A helical minibinder against a bacterial CoA pyrophosphatase

The surface covered by the binder was a patchwork of proline-rich loops, short helical stretches and strands on a bacterial CoA pyrophosphatase, where nonpolar side chains lay among arginines and small polar residues. All structures and binding effects described here were computed, and none was measured.

Target sequence: MDWNKQIEIIRRALATPPPSLGELLVLRRLDGTPLRPFHPPPGVTPRASAALLLLFPQEDTLYIPLTVRSSRVTTHRGEVSLPGGGIDPTDNGAIGAALREAQEEIGIDAGQVTVLGQLTTFYIPPSNNYLTPIVGFYPVAFEPVHDPEEVESVFTVALPTLFDTATVQEEIWERNGTPMRVPFFALNGYKVWGATALLLSEFVARLRREGWR

Starting binder sequence: MSDDEIFDEAKDLFREYLENGDEDFLDKIDELLSDNGKPKLKGMYDNYKDNEEEFFEFLFLYIFFK

Computed backbone of the complex, before any changes:
């Protein structure tokens, strides 16, 4: 199958203005008001990080690998994220870091990735870092081979699953009397929320604007 | 300290600040955060001085949104 048409649609989607906050899976008050902080506190220098949203073909559809890491916040379940990590001084910026981290964590050949663009850089308060998500295309099907020293496991998601309305769900979570509306993607038995849900929802919103279903 | 314990203690300190008007409680929140590897909030408290519920909602995000 020739993916050049799909690649050009994705490139175009990534070149348009970012979606509005109302289109994104962010934490909200009970009344619906979004609660995402946009900037680090005064005098704080965040660390720079990058992640790879990798699209690869399997049969006639595109898939995205996601990593699972340990989390003290979610009992007995890991956190779901994209392959990624801190940008080292020797990386060629966010792109170089995203490719290096994905090669280390899920065993891709960084040299085979075609970079299609990036999503919005955003601040992640608990780890004090700015994350730049890079979108890439891998031209062949592969079985992710995770390094257990880096991540606990890897699973893949068909891109159409992110567009299915049944996949996006919402719960009210409460911590010490403070309730929040928490939207998430229900994927592979995980509630994928937070930074990962935010960036995946941006990608979906951008593709929908270009007519992708 | 766990993120839940940090959240609980920071809420109590902010309540003390609101009850007493004593900015030393805000300094204590910043020390708590810094001691646990999180950035200090510094001047961000000014955005919430009249509304503890808005501060607690912000703090929820600040500690837990990963």
């Amino acid at each position: 199958m020739d993916w050049n048409k799909q690649i050009e649609i994705i490139r175009r989607a990534l070149a348009t203005p970012p979606p509005s906050l109302g289109e994104l899976l962010v934490l909200r008050r009970l009344d619906g008001t979004p609660l995402r902080p946009f900037h680090p506190p005064p005098g704080v220098t965040p660390r720079a990080s990058a992640a790879l949203l990798l699209l690869f073909p399997q049969e006639d559809t595109l898939y995205i690998p996601l990593t699972v890491r340990s989390s003290r916040v979610t009992t007995h379940r890991g956190e779901v994220s994209l392959p990624g990590g801190g940008i080292d001084p020797t990386d060629n910026g966010a792109i170089g870091a995203a490719l290096r981290e994905a090669q280390e964590e899920i065993g891709i050949d960084a040299g085979q990735v075609t970079v299609l663009g990036q999503l919005t850089t955003f601040y992640i308060p608990p780890s004090n870092n700015y994350l730049t998500p890079i979108v890439g295309f891998y031209p062949v099907a592969f079985e992710p081979v995770h390094d257990p020293e880096e991540v606990e496991s890897v699973f893949t998601v068909a891109l159409p699953t992110l567009f299915d309305t049944a996949t996006v769900q919402e719960e009210i979570w409460e911590r010490n009397g403070t309730p929040m509306r928490v939207p998430f993607f229900a994927l592979n038995g995980y509630k994928v929320w937070g930074a990962t849900a935010l960036l995946l929802s941006e990608f979906v919103a951008r593709l929908r604007r270009e007519g992708w279903r | 300290m766990s993120d839940d314990e940090i959240f609980d203690e920071a809420k109590d300190l902010f309540r003390e600040y609101l009850e007493n008007g004593d900015e030393d409680f805000l300094d204590k929140i910043d020390e708590l955060l810094s001691d646990n590897g999180k950035p200090k909030l510094k001047g961000m408290y000014d955005n919430y001085k009249d509304n503890e519920e808005e501060f607690f909602e912000f703090l929820f995000l600040y500690i837990f949104f990963k």

In the starting model, the binder's first helix lay against target Arg175, Asn176 and Thr178. Its fourth helix and C-terminal tail ran across target Leu27, Leu35, Met180, Pro125 and Ala195. Every replacement below was made in the binder, and each mutant was built on and compared with the running best, initially this design.

The mutant combining p.Lys11Arg, p.Glu54Met, p.Phe58Ile and p.Leu61Phe was predicted to impair binding severely. Binder Lys11 had hydrogen-bonded to target Asn176 and Thr178, and Leu61 had rested on target Leu27 and Leu35, while the other two positions made little or no contact. No reliable complex emerged, so the loss could not be traced to one replacement.

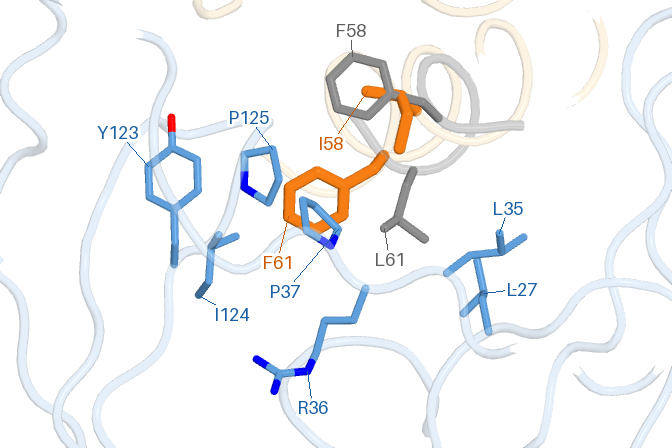
Replacements p.Leu61Phe and p.Phe58Ile are overlaid on the earlier pose near target Leu27, Leu35 and Pro37, with old side chains gray, new ones orange and target residues blue. Only one of the repeated predictions is pictured each time, with dashes for its possible hydrogen bonds; the text counts only contacts that most of the models share.

Together, p.Lys11Gln, p.Asn20Thr, p.Phe60Leu and p.Tyr62Val were predicted to leave binding about unchanged. The smaller binder Leu60 kept target Thr178 and Met180 but lost Leu27 and Arg175, while Gln11 and Val62 only grazed the target and position 20 stayed clear. The binder shifted, giving up its Asp4 salt bridge to target Arg175 and gaining contacts at target Pro42, Val44 and Pro126, which may have offset the losses. The starting design was retained.

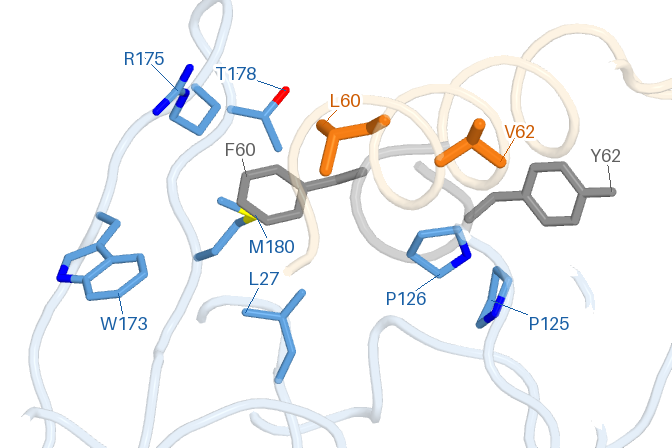
Replacements p.Phe60Leu and p.Tyr62Val are shown with target Leu27, Pro125, Thr178 and Met180.

On its own, p.Lys66Glu was predicted to impair binding greatly. The binder's terminal lysine had lain against target Pro126 and formed a backbone-to-backbone hydrogen bond with Ala195. Glutamate has the same backbone, yet the complex could no longer be modelled with confidence, perhaps because its negative charge was unwelcome near target Glu79.

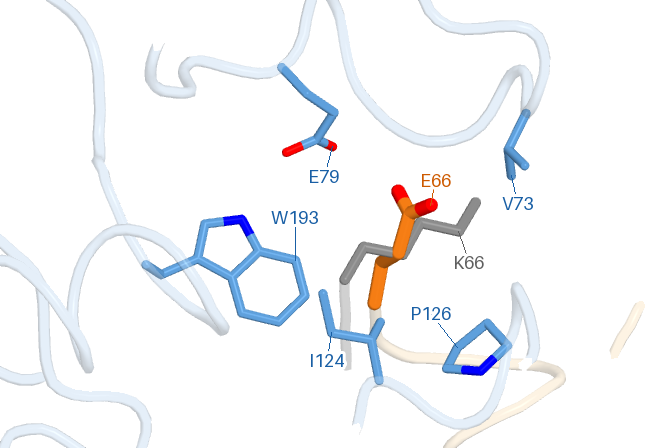
Replacement p.Lys66Glu is shown with target Glu79, Pro126 and Trp193.

For p.Phe65Ser, the prediction was strongly impaired binding. The ring of binder Phe65 had sat against target Leu27, Gly194 and Ala195. Serine is too small and polar to cover such a patch, which probably explained why no dependable pose was found.

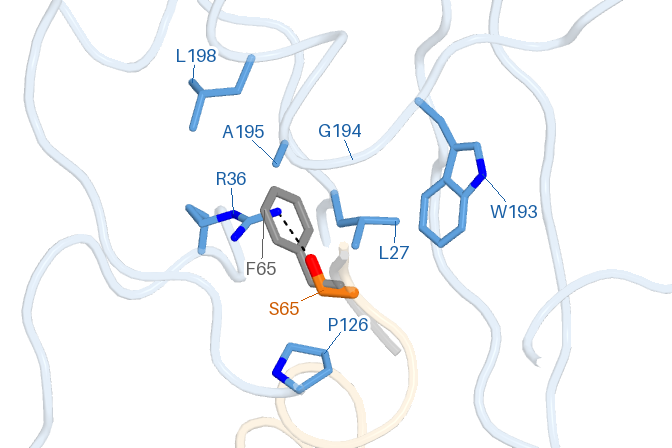
Replacement p.Phe65Ser is shown with target Leu27, Gly194, Ala195 and Leu198.

A mutant carrying p.Tyr62Val, p.Ile63Ser, p.Phe64Tyr and p.Phe65Tyr was predicted to impair binding. The original residues had met target Pro41 and Pro125, the edge of Pro126, Arg175, and the patch around Ala195, respectively. The new placement was uncertain. Removing nonpolar bulk while adding hydroxyl groups may have been costly, but no individual effect was separable.

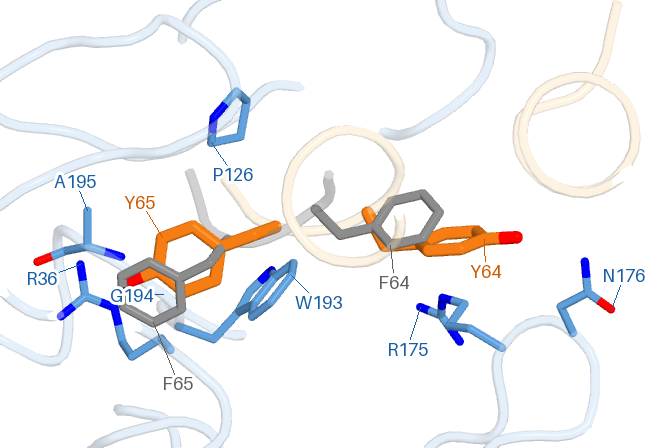
Replacements p.Phe65Tyr and p.Phe64Tyr are shown with target Arg175, Trp193, Gly194 and Ala195.

Introducing p.Phe7Met, p.Met44Tyr, p.Glu57Arg and p.Leu61Lys was predicted to impair binding sharply. Binder Phe7 had covered target Arg175, Asn176 and Thr178, and Met44 had touched target Pro41. No trustworthy pose remained, but two likely liabilities stood out: arginine replaced the salt-bridge partner of target Arg29, and lysine brought a charge to the site beside target Leu27 and Leu35.

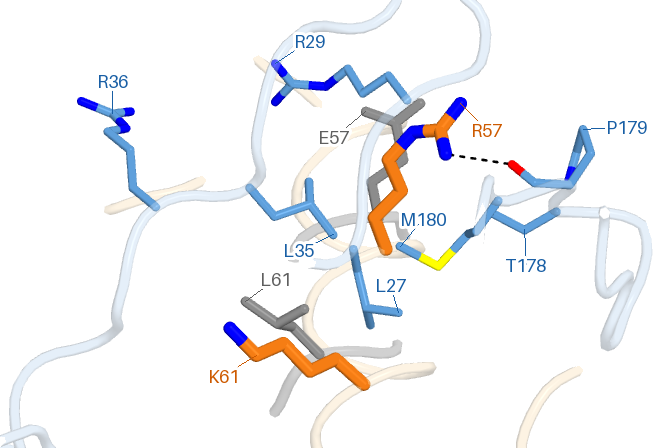
Replacements p.Glu57Arg and p.Leu61Lys are shown with target Leu27, Arg29 and Leu35.

The single replacement p.Phe60Glu was predicted to impair binding heavily. Binder Phe60 had nestled among target Leu27, Arg175, Thr178 and Met180, and without it the binder found no convincing position. Despite the nearby arginine, this site apparently called for nonpolar surface, where burying a carboxylate would be expensive.

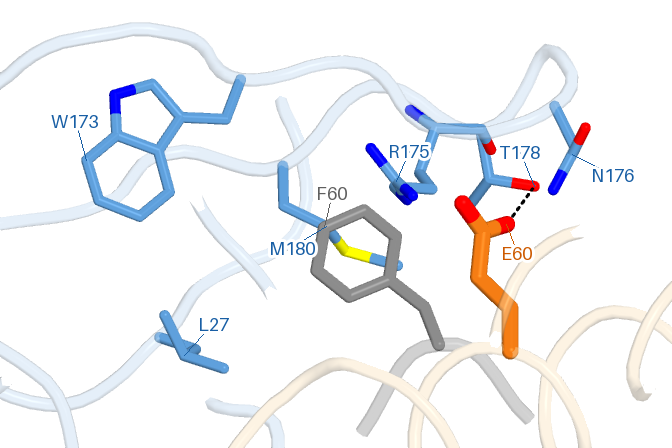
Replacement p.Phe60Glu is shown with target Leu27, Trp173, Arg175 and Met180.

With p.Phe65Trp, binding was predicted to improve. The indole kept the contacts with target Leu27, Gly194 and Ala195 and extended to Phe122, Ile124, Pro125 and Leu198. Phenylalanine had seemingly left part of a hydrophobic pocket unfilled. This mutant became the running best.

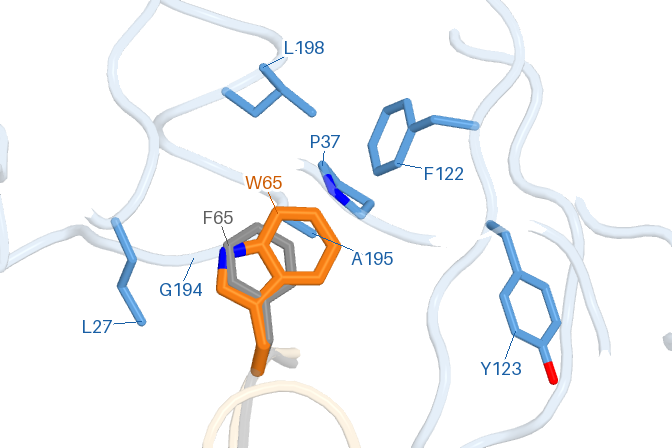
Replacement p.Phe65Trp is shown with target Leu27, Phe122, Ala195 and Leu198.

The combination of p.Asp4Gln, p.Lys38Val, p.Phe64Tyr and p.Lys66Tyr was predicted to impair binding substantially. Binder Asp4 had paired with target Arg175, on which Phe64 also leaned. Lys38 had brushed target Pro126, and Lys66 had touched target Glu79 and Pro126. Losing the charges at positions 4 and 66 might have mattered, although the unreliable pose left the cause open.

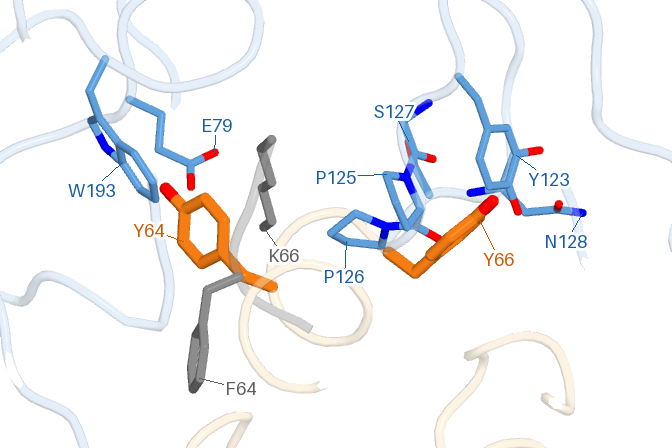
Replacements p.Lys66Tyr and p.Phe64Tyr are overlaid on the earlier pose with target Glu79, Pro126 and Trp193.

Made alone, p.Phe60Trp was predicted to improve binding greatly. Binder Trp60 held on to target Leu27, Arg175 and Met180 while also reaching Trp173, Thr178, Val182 and Trp193, and it hydrogen-bonded to the backbone of Thr178. An indole offers both a broad nonpolar face and an NH donor, and this site appeared to use both. The mutant, now with both tryptophans, took over as the running best.

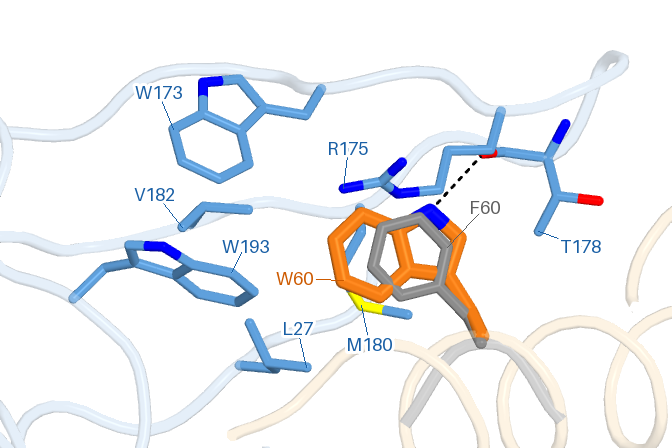
Replacement p.Phe60Trp is shown with target Trp173, Thr178, Val182 and Trp193.

The set p.Lys11Gln, p.Leu41Ile, p.Glu57Ser and p.Tyr62Phe was predicted to improve binding. Binder Gln11 hydrogen-bonded to target Asn176 and Thr178, Ile41 remained marginal, and Phe62 preserved the packing against target Pro41 and Pro125. Ser57 gave up the salt bridge and the Met180 contact, lying instead against target Arg29 and Leu35, while binder Phe56 regained contact with target Thr178. These modest changes did not clearly explain the gain, and all four replacements passed into the running best together.

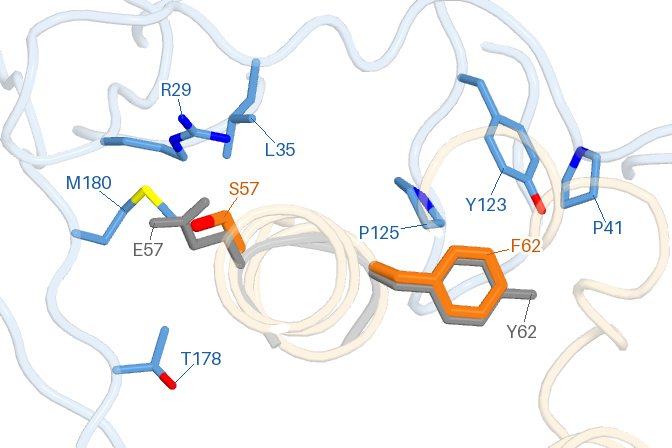
Replacements p.Glu57Ser and p.Tyr62Phe are shown with target Arg29, Leu35, Pro41 and Pro125.

When p.Phe7Trp, p.Lys38Arg, p.Ile41Phe and p.Glu54Arg were combined, binding was predicted to be much impaired. Binder Trp7 and Arg38 gained hydrogen bonds to the target backbone at Arg175 and Pro126, respectively, while Phe41 made no lasting contact. However, binder Glu54 had formed a salt bridge with target Arg29, and Arg54 put a like charge there. Binder Trp60 also lost its hydrogen bond and its contact with target Val182. The repulsion and the disturbed tryptophan plausibly outweighed the new bonds.

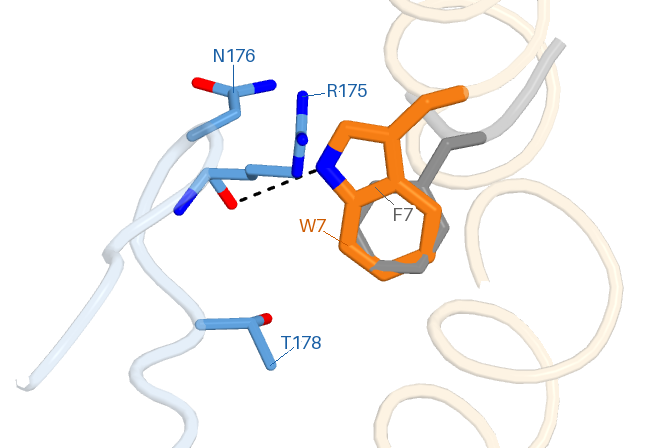
Replacement p.Phe7Trp is shown with target Arg175, Asn176 and Thr178.

By itself, p.Phe56Ile was predicted to impair binding severely. Binder Phe56 had touched only target Thr178, too little to account for the loss of any credible pose. The ring may also have supported the binder's own fold, and a β-branched isoleucine is less suited to a helix.

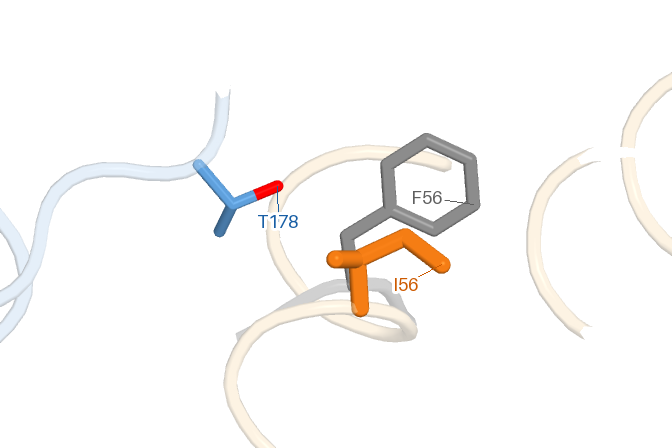
Replacement p.Phe56Ile is overlaid on the earlier pose beside target Thr178.

A large impairment of binding was predicted for p.Pro39Ala, p.Met44Tyr, p.Trp60Leu and p.Leu61Val together. Binder Leu60 lost the hydrogen bond and no longer reached target Leu27, Trp173, Val182 or Trp193. Val61 fell short of target Pro37 and Pro125, and Ala39 of target Val44. A new hydrogen bond from binder Tyr44 to the backbone of target His39 apparently could not make up for the thinner packing. Leucine at position 60 had been tolerated in an earlier combination, but there it had replaced phenylalanine, with less to lose.

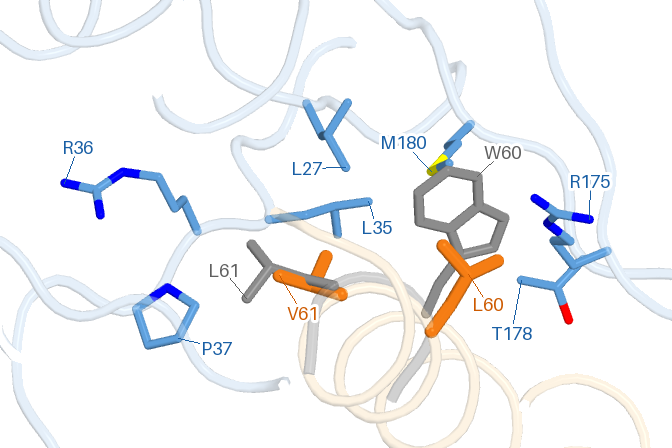
Replacements p.Trp60Leu and p.Leu61Val are shown with target Leu27, Leu35, Pro37 and Met180.

The lone replacement p.Trp60Gln was predicted to impair binding markedly, and the model gave no secure placement. Glutamine can donate a hydrogen bond but lacks the broad face that had covered target Trp173, Met180 and Val182. A donor without that nonpolar bulk therefore seemed insufficient.

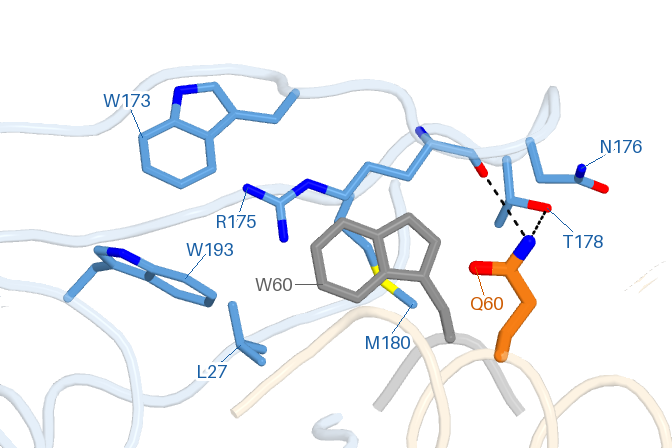
Replacement p.Trp60Gln is shown with target Trp173, Thr178, Met180 and Trp193.

Combining p.Ser57Asp, p.Trp60Phe, p.Phe64Gly and p.Trp65Arg was predicted to impair binding greatly. This mutant altered the residue beside target Arg29, removed the ring against target Arg175, undid the indole at position 60 and put a charge at the position facing target Phe122 and Leu198. No pose could be trusted, probably because several nonpolar contacts were stripped away at once.

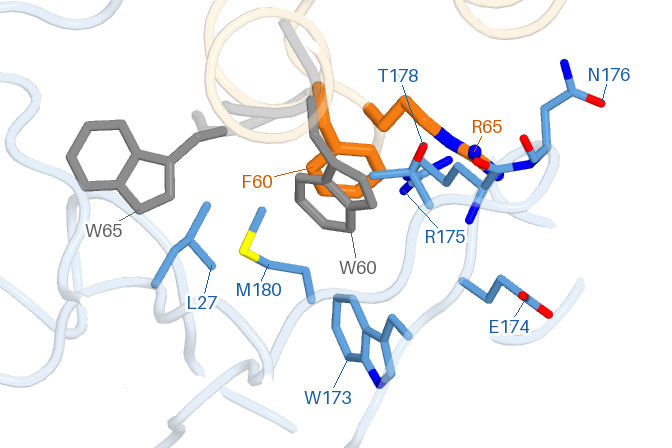
Replacements p.Trp65Arg and p.Trp60Phe are overlaid on the earlier pose with target Leu27, Trp173, Arg175 and Met180.

The best design overall carried p.Lys11Gln, p.Leu41Ile, p.Glu57Ser, p.Phe60Trp, p.Tyr62Phe and p.Phe65Trp. It was predicted to bind far better than the starting design, with a confidently modelled interface.

Final binder sequence: MSDDEIFDEAQDLFREYLENGDEDFLDKIDELLSDNGKPKIKGMYDNYKDNEEEFFSFLWLFIFWK

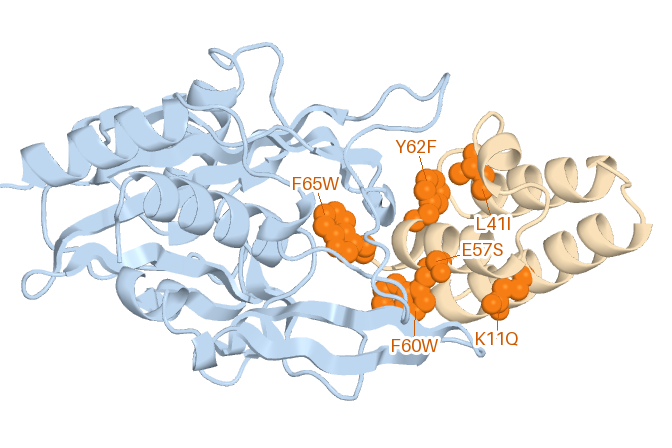
The final complex is shown with the target pale blue, the binder pale orange and the side chains that differ from the start as orange spheres.

Above all, the predictions favored tryptophan at two binder positions: 60, against target Trp173, Met180 and Val182 with a hydrogen bond to the Thr178 backbone, and 65, in the pocket lined by target Phe122, Ile124 and Leu198. Single replacements also supported keeping Phe56 and Lys66. With less direct evidence, the favored design had nonpolar Leu61, Phe62 and Phe64 around the tryptophans, a small Ser57, Phe7 and Gln11 at the target's Asn176 turn, and acidic Asp4 and Glu54 opposite target Arg175 and Arg29. The predictions argued against small polar or charged side chains at positions 60 and 65, glutamate at 66, isoleucine at 56 and, more tentatively, positive charge facing target Arg29.